Side-chain requirements of a nanobody against UPF0122 protein MCORR_v1c00630

A binder at this site must cover exposed leucines while accommodating the lysines and aspartates around them. The site is a largely helical surface of UPF0122 protein MCORR_v1c00630 from Entomoplasmataceae, and the binder is a 116-residue nanobody. All structures and outcomes are computed predictions, with no experimental check.

Target sequence: MMKNRVEKNIEISKLFDCYKNLLTDKQVEYFELYFAEDLSFQEIADEKSISKTAVHDAINKIINILKDLESKLKLSEKKEKINLLLNQYESDNSKINEILQKIKEIN

Starting nanobody: QLQLVESGGGLVQAGGSMRLSCAASGSISNNVYGWHRQAPGKQRELVAAIKNEDIYDDDSVKGRFTISRDNTKNTVYLQMNSLKVEDTAVYYCARLDVLRGNKAYWGQGTQVTVSS

Predicted complex (target, then binder):
Amino acid sequence: MMKNRVEKNIEISKLFDCYKNLLTDKQVEYFELYFAEDLSFQEIADEKSISKTAVHDAINKIINILKDLESKLKLSEKKEKINLLLNQYESDNSKINEILQKIKEIN
Amino acid sequence: QLQLVESGGGLVQAGGSMRLSCAASGSISNNVYGWHRQAPGKQRELVAAIKNEDIYDDDSVKGRFTISRDNTKNTVYLQMNSLKVEDTAVYYCARLDVLRGNKAYWGQGTQVTVSS
């Protein structure tokens, strides 16, 4: 359940990390300006010399594509399930924990 | 080294059909495969994607294009029906390697030209 703006940004950024290589270079740039660099719609509009409405529409389209991809392909959900499972098997054995950490890094 | 080879493109009349193939040099199971297209003067855009049985298709082609796969041939297909002149583009196969951080691998592309 999303409770606030920070939690929503974290969730959508997880989707972006999974799917960014399927987006256009322009879509990646808009996403990063808004979500990573925290520019406002107006600041992006000024930077790109387009209307604030055009920026709003571009950002919303990217969010909808990411959500639609996840609803169909579930890459982020599967990654989170694997991470939860790996966390459950933490151990005092340093070799086991090394293996678990390596799996997390490629997940 | 993974290689992706697209085939099946060419010239087709509007309203016609065509099937593109993307042959992978290794197993296609559990990875995401996508078809992208780039029309003259446009950015490359995602058209459809598949992971196992799960399918994404873009609104611009919904109902007309169908992505599918054959694991025994390590091949992904794009069946294109009811083709329009605006579908004219170079079509690229892509793979996201899920176990390698969704790293993308691209084929060389195949030209599809739809004439009226």
């Amino acid at each position: 359940m999303m409770k606030n703006r920070v939690e929503k940004n974290i969730e959508i950024s997880k989707l972006f990390d999974c799917y960014k290589n399927l987006l256009t270079d322009k879509q990646v740039e808009y996403f990063e300006l808004y979500f990573a660099e925290d520019l406002s719609f107006q600041e992006i509009a000024d930077e790109k010399s387009i209307s604030k409405t055009a920026v709003h529409d571009a950002i919303n389209k990217i969010i909808n594509i990411l959500k639609d991809l996840e609803s169909k392909l579930k890459l982020s959900e599967k990654k989170e399930k694997i991470n939860l499972l790996l966390n459950q098997y933490e151990s005092d054995n340093s070799k086991i924990n090394e293996i678990l950490q390596k799996i997390k890094e490629i997940n | 080294q993974l290689q992706l080879v697209e085939s099946g493109g060419g010239l087709v009349q509007a309203g016609g059909s065509m099937r593109l193939s993307c042959a992978a040099s290794g197993s296609i199971s559990n990875n995401v495969y996508g078809w992208h297209r780039q029309a003259p003067g446009k950015q490359r855009e995602l058209v459809a994607a598949i992971k196992n049985e799960d399918i994404y298709d873009d609104d611009s082609v919904k109902g007309r294009f169908t992505i599918s796969r054959d694991n025994t041939k390590n091949t992904v297909y794009l069946q294109m029906n009811s083709l329009k002149v605006e579908d004219t583009a170079v079509y690229y196969c892509a793979r996201l390697d899920v176990l390698r951080g969704n790293k993308a691998y691209w084929g060389q592309g195949t030209q599809v030209t739809v004439s009226s």

Numbering is sequential along each chain and follows no antibody scheme. In the starting model, binder Y56 in CDR2 lies against target D68, L69 and K72, and binder V32 and K51 meet target L75. Binder L46 and L96 cover target L22, while binder Q43 and N102 supply hydrogen bonds. Each round mutates the best design so far.

Following Y56S in round 1, predicted binding to the target is greatly reduced. Serine keeps a hydroxyl but removes the ring that spans target D68, L69 and K72, and the nanobody can no longer be placed reliably. Lost packing surface is a likely cause.

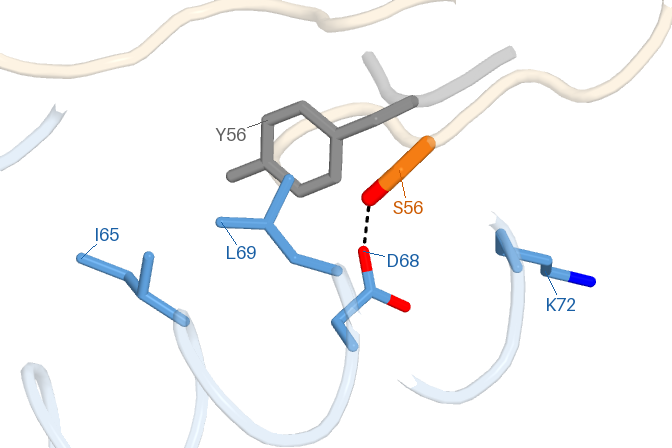
Y56S beside target I65, D68, L69 and K72, with the old side chain gray, the new one orange and target residues blue. Only one of the repeated predictions is pictured each time, with dashes for its possible hydrogen bonds; a bond that most other predictions lack is treated as absent in the text.

In the Y56R variant of round 2, predicted recognition of the target is poorer. Arginine could in principle pair with target D68, but no dependable pose emerges. Its length may replace some of the tyrosine's reach, which would explain a smaller loss than with serine.

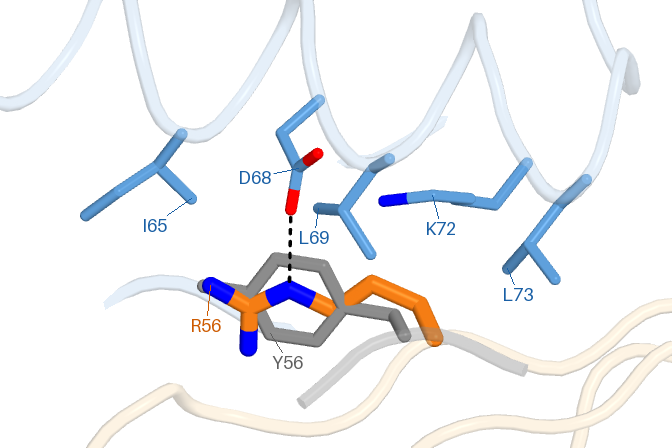
Y56R beside target I65, D68, L69, K72 and L73.

Against the target, the Y56L variant of round 3 is predicted to perform far worse than the starting design. Its placement is again uncertain, suggesting that hydrophobicity alone cannot replace tyrosine's long, flat side chain over target L69.

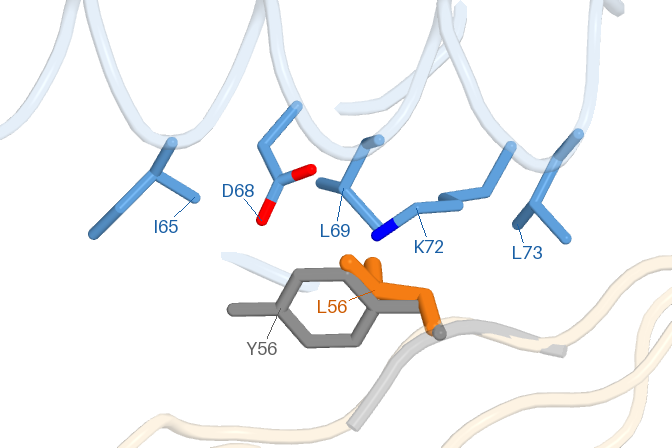
Y56L laid onto the earlier pose, with target I65, D68, L69, K72 and L73.

Following V32W in round 4, modelled binding is sharply reduced. The CDR1 valine rests on target L75, whereas the tryptophan variant has no well-defined binding mode. The indole is probably too large for this space, and the starting design is retained.

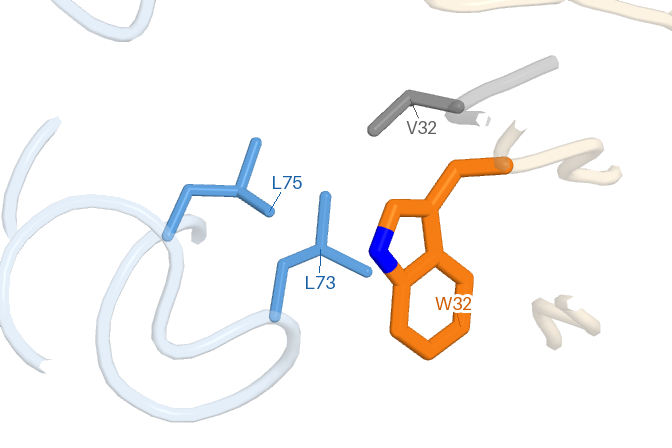
V32W near target L73 and L75.

In the D54G variant of round 5, predicted recognition is far better. This CDR2 position only grazes target K72 and L73 before and after, so its own contacts do not explain the gain. Glycine may let the loop settle more favorably, or losing the charge may help. Elsewhere, binder Q43 gains a hydrogen bond to the backbone of target K26. D54G is carried forward.

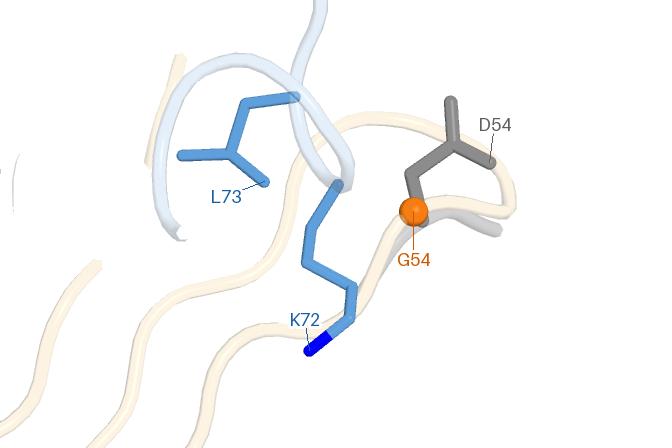
D54G near target K72 and L73.

The variant combining L96I and L99T in round 6 is expected to perform far worse than the best design so far. Within CDR3, isoleucine 96 still meets target L22, while threonine 99 loses the leucine's faint contact with target I106. Binder N102 gains packing against target C18. Branching nearer the backbone may spoil the fit at position 96, but the two effects cannot be separated.

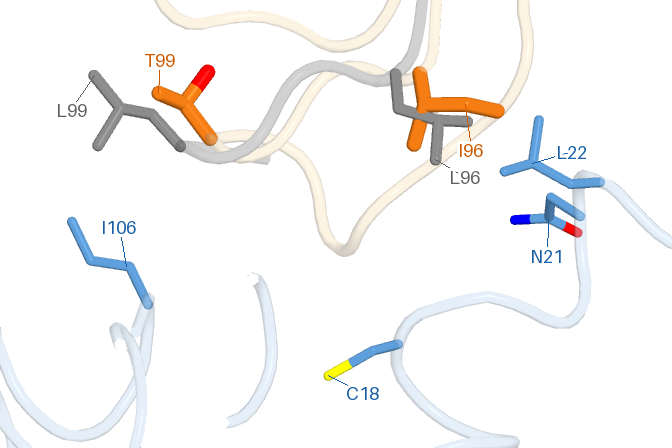
L96I and L99T with target C18, N21, L22 and I106.

Following A104M in round 7, predicted binding is enhanced. The CDR3 alanine only brushes target N21, whereas methionine lies against both N21 and L22, plausibly because its flexible nonpolar chain reaches surface that a methyl group cannot. Binder K62 also gains a salt bridge with target D68, and binder N102 a hydrogen bond to the backbone of target D17. A104M is kept.

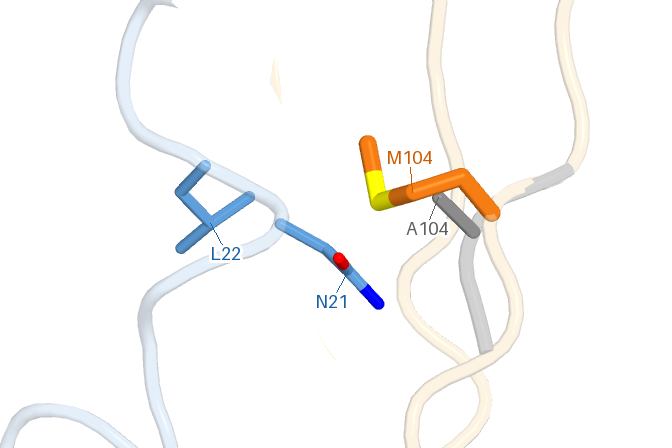
A104M beside target N21 and L22.

In the L96F variant of round 8, computed recognition is far poorer. Leucine sits against target L22, but with phenylalanine the complex has no trustworthy arrangement. Together with round 6, this suggests a space that fits leucine's shape closely.

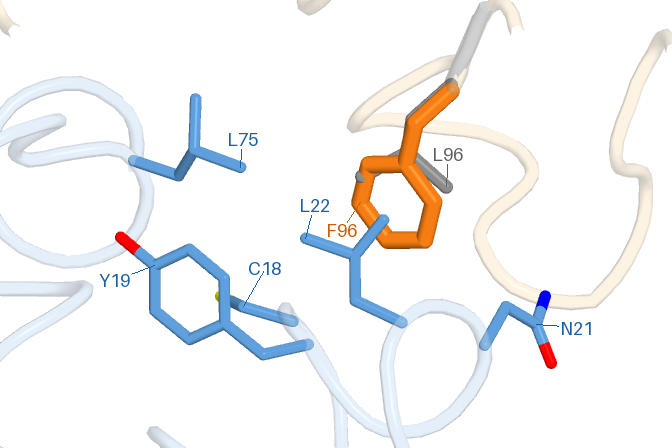
L96F laid onto the earlier pose, with target C18, Y19, N21, L22 and L75.

The variant with I55T and L99Y in round 9 is predicted to perform on par with the best design so far. Binder position 55 remains marginal to target K72 and L73. Position 99 exchanges packing against target I106 for a hydrogen bond to target K78, possibly an even trade. Neither mutation is kept.

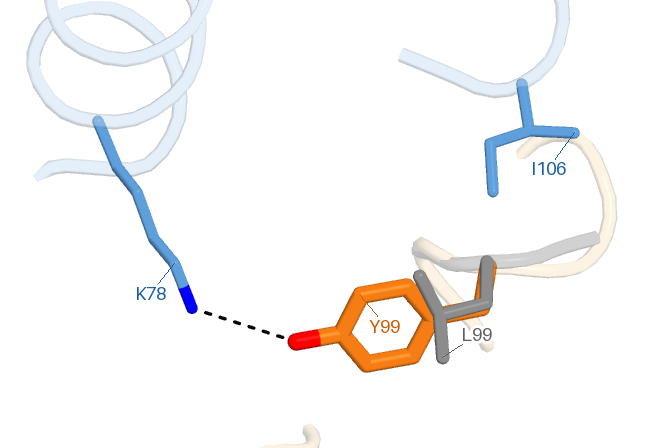
L99Y with target K78 and I106.

Following Y56F and M104D in round 10, predicted binding is greatly reduced. The model cannot position this variant with confidence. One mutation removes the hydroxyl from the ring lying on target D68, L69 and K72, and the other puts a carboxylate where methionine covers target N21 and L22. Burying charge against leucine is generally costly, but either mutation could be responsible.

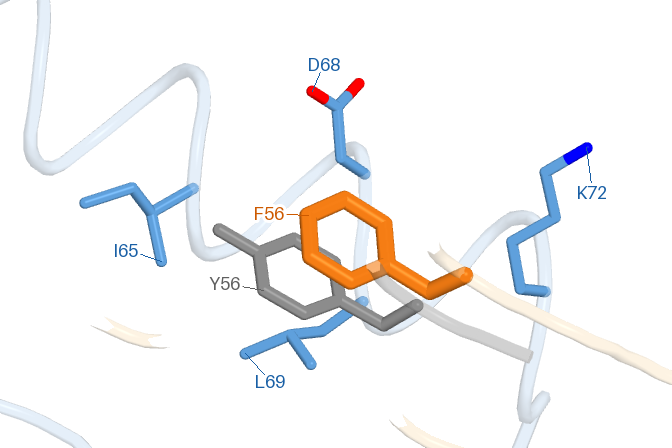
Y56F beside target I65, D68, L69 and K72.

In the variant with K51V and D57Y in round 11, predicted recognition is better. Binder K51 touches target L75 but sits near the like charge of target K78; valine removes that charge and contacts target L73 instead. Position 57 also loses a charge, though it scarcely reaches target D68 in either form. Binder Y56 gains contact with target L73, and binder N102 loses its hydrogen bond to the backbone of target C18. Relief of repulsion is a plausible explanation, although neither mutation is tested alone. Both are carried forward.

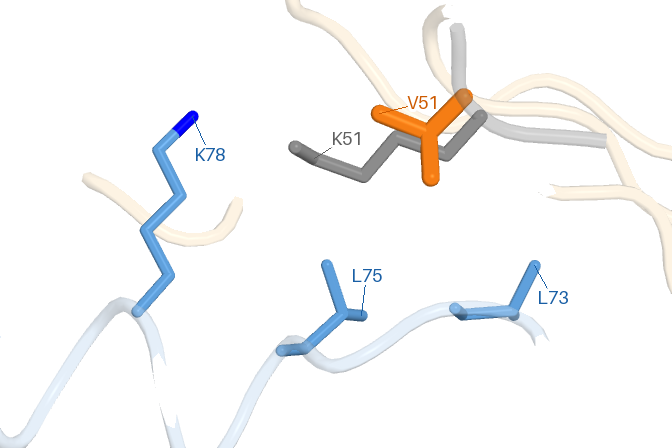
K51V with target L73, L75 and K78.

Against the target, the G54E variant of round 12 is expected to perform worse than the best design so far. Glutamate turns a glancing contact with target L73 into packing, and binder Y56 regains target K72, so the contacts do not account for the decline. As in round 5, glycine outranks an acidic residue, and it stays.

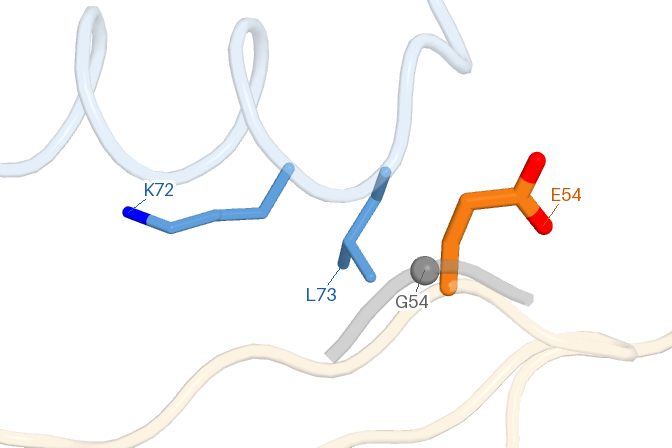
G54E near target K72 and L73.

Following G101D in round 13, modelled binding is essentially unaltered. The CDR3 glycine skims target I106, and aspartate finds no lasting partner, so its charge probably stays in solvent. Binder V51 and L99 gain contacts with target L75 and K79, respectively, without evident benefit. The mutation is not kept.

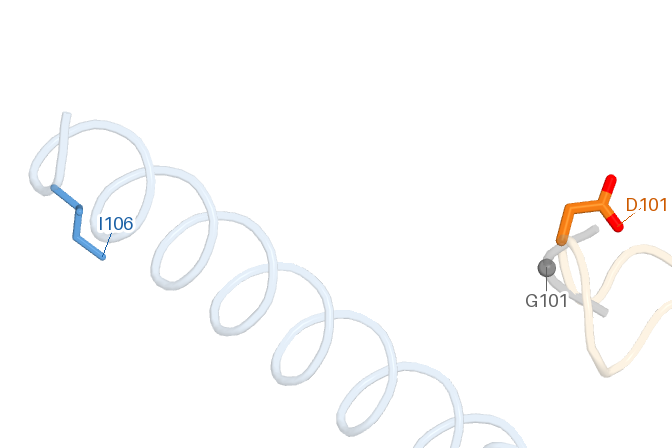
G101D with target I106.

In the variant with G54Y and Y56R in round 14, predicted recognition is far poorer. The ring covering target D68, L69 and L73 is removed, and no reliable pose remains. A tyrosine two positions away evidently does not rescue Y56R, and giving up the glycine may add to the loss.

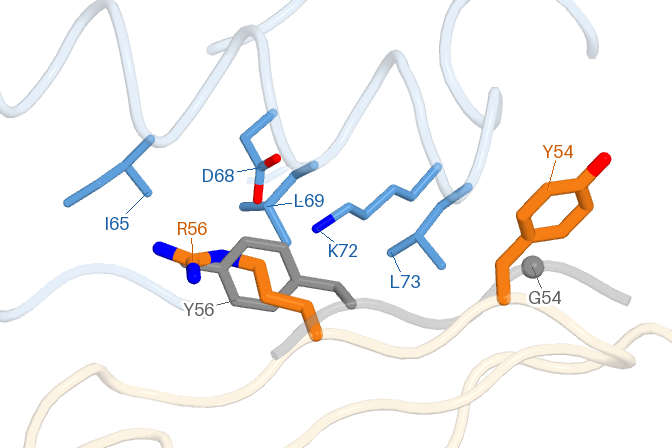
G54Y and Y56R with target I65, D68, L69, K72 and L73.

The V98T variant of round 15 is predicted to perform about as well as the best design so far. The CDR3 valine rests against target L75, while the similarly shaped threonine only skirts L75 and target I106. This contact appears to tolerate some polarity, but valine is retained.

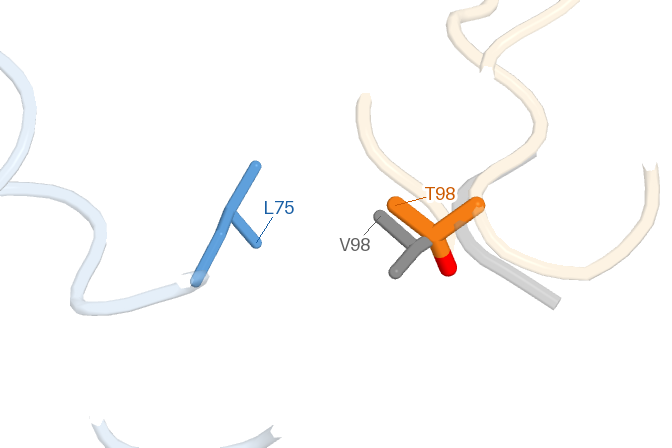
V98T beside target L75.

Following N30D in round 16, predicted binding is about the same. Both side chains at this CDR1 position make only slight contact with target K78, and the added negative charge yields no salt bridge. Asparagine stays.

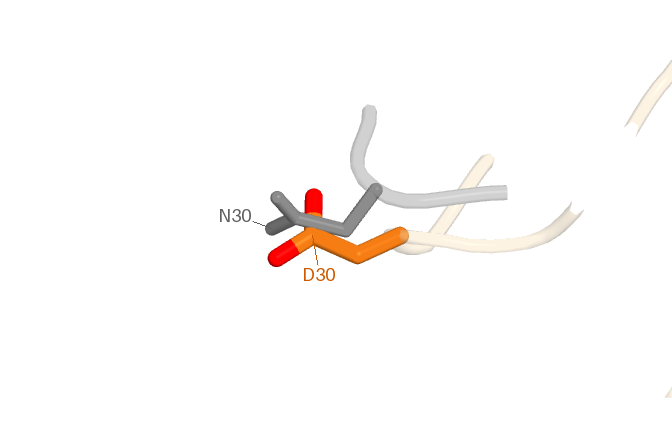
N30D, with no target residue close enough to be drawn.

The best design overall carries K51V, D54G, D57Y and A104M. It ranks far above the start in predicted binding, and its interface is modelled with confidence.

Final nanobody: QLQLVESGGGLVQAGGSMRLSCAASGSISNNVYGWHRQAPGKQRELVAAIVNEGIYYDDSVKGRFTISRDNTKNTVYLQMNSLKVEDTAVYYCARLDVLRGNKMYWGQGTQVTVSS

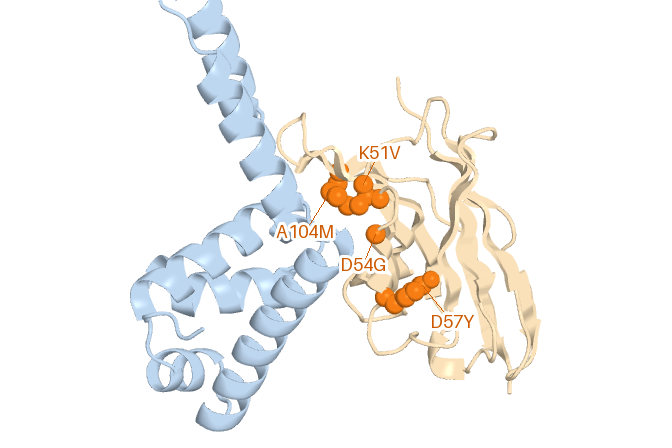
The final complex, with the target pale blue, the binder pale orange and the side chains that differ from the start as orange spheres.

The predictions favor a binder that covers two nonpolar patches with well-fitted side chains. Around target L22, they favor leucine at binder position 96 and methionine at 104, supported by framework H36 and L46. Across target L69, L73 and L75, they favor tyrosine at binder position 56, a compact valine at 32 and glycine at 54, with V51 and Y57 preferred as a pair. Polar contacts, none tested directly, complete the modelled interface: binder Q43 hydrogen-bonds to target T24 and the backbone of D25 and K26, binder N102 to target D17 and N21, and binder K62 pairs with target D68.

The predictions disfavor serine, leucine or arginine at binder position 56, tryptophan at 32, phenylalanine at 96 and acidic residues at 54, and possibly a positive charge near target K78. Polar substitutions at binder positions 30, 98 and 101 are tolerated but bring no predicted gain.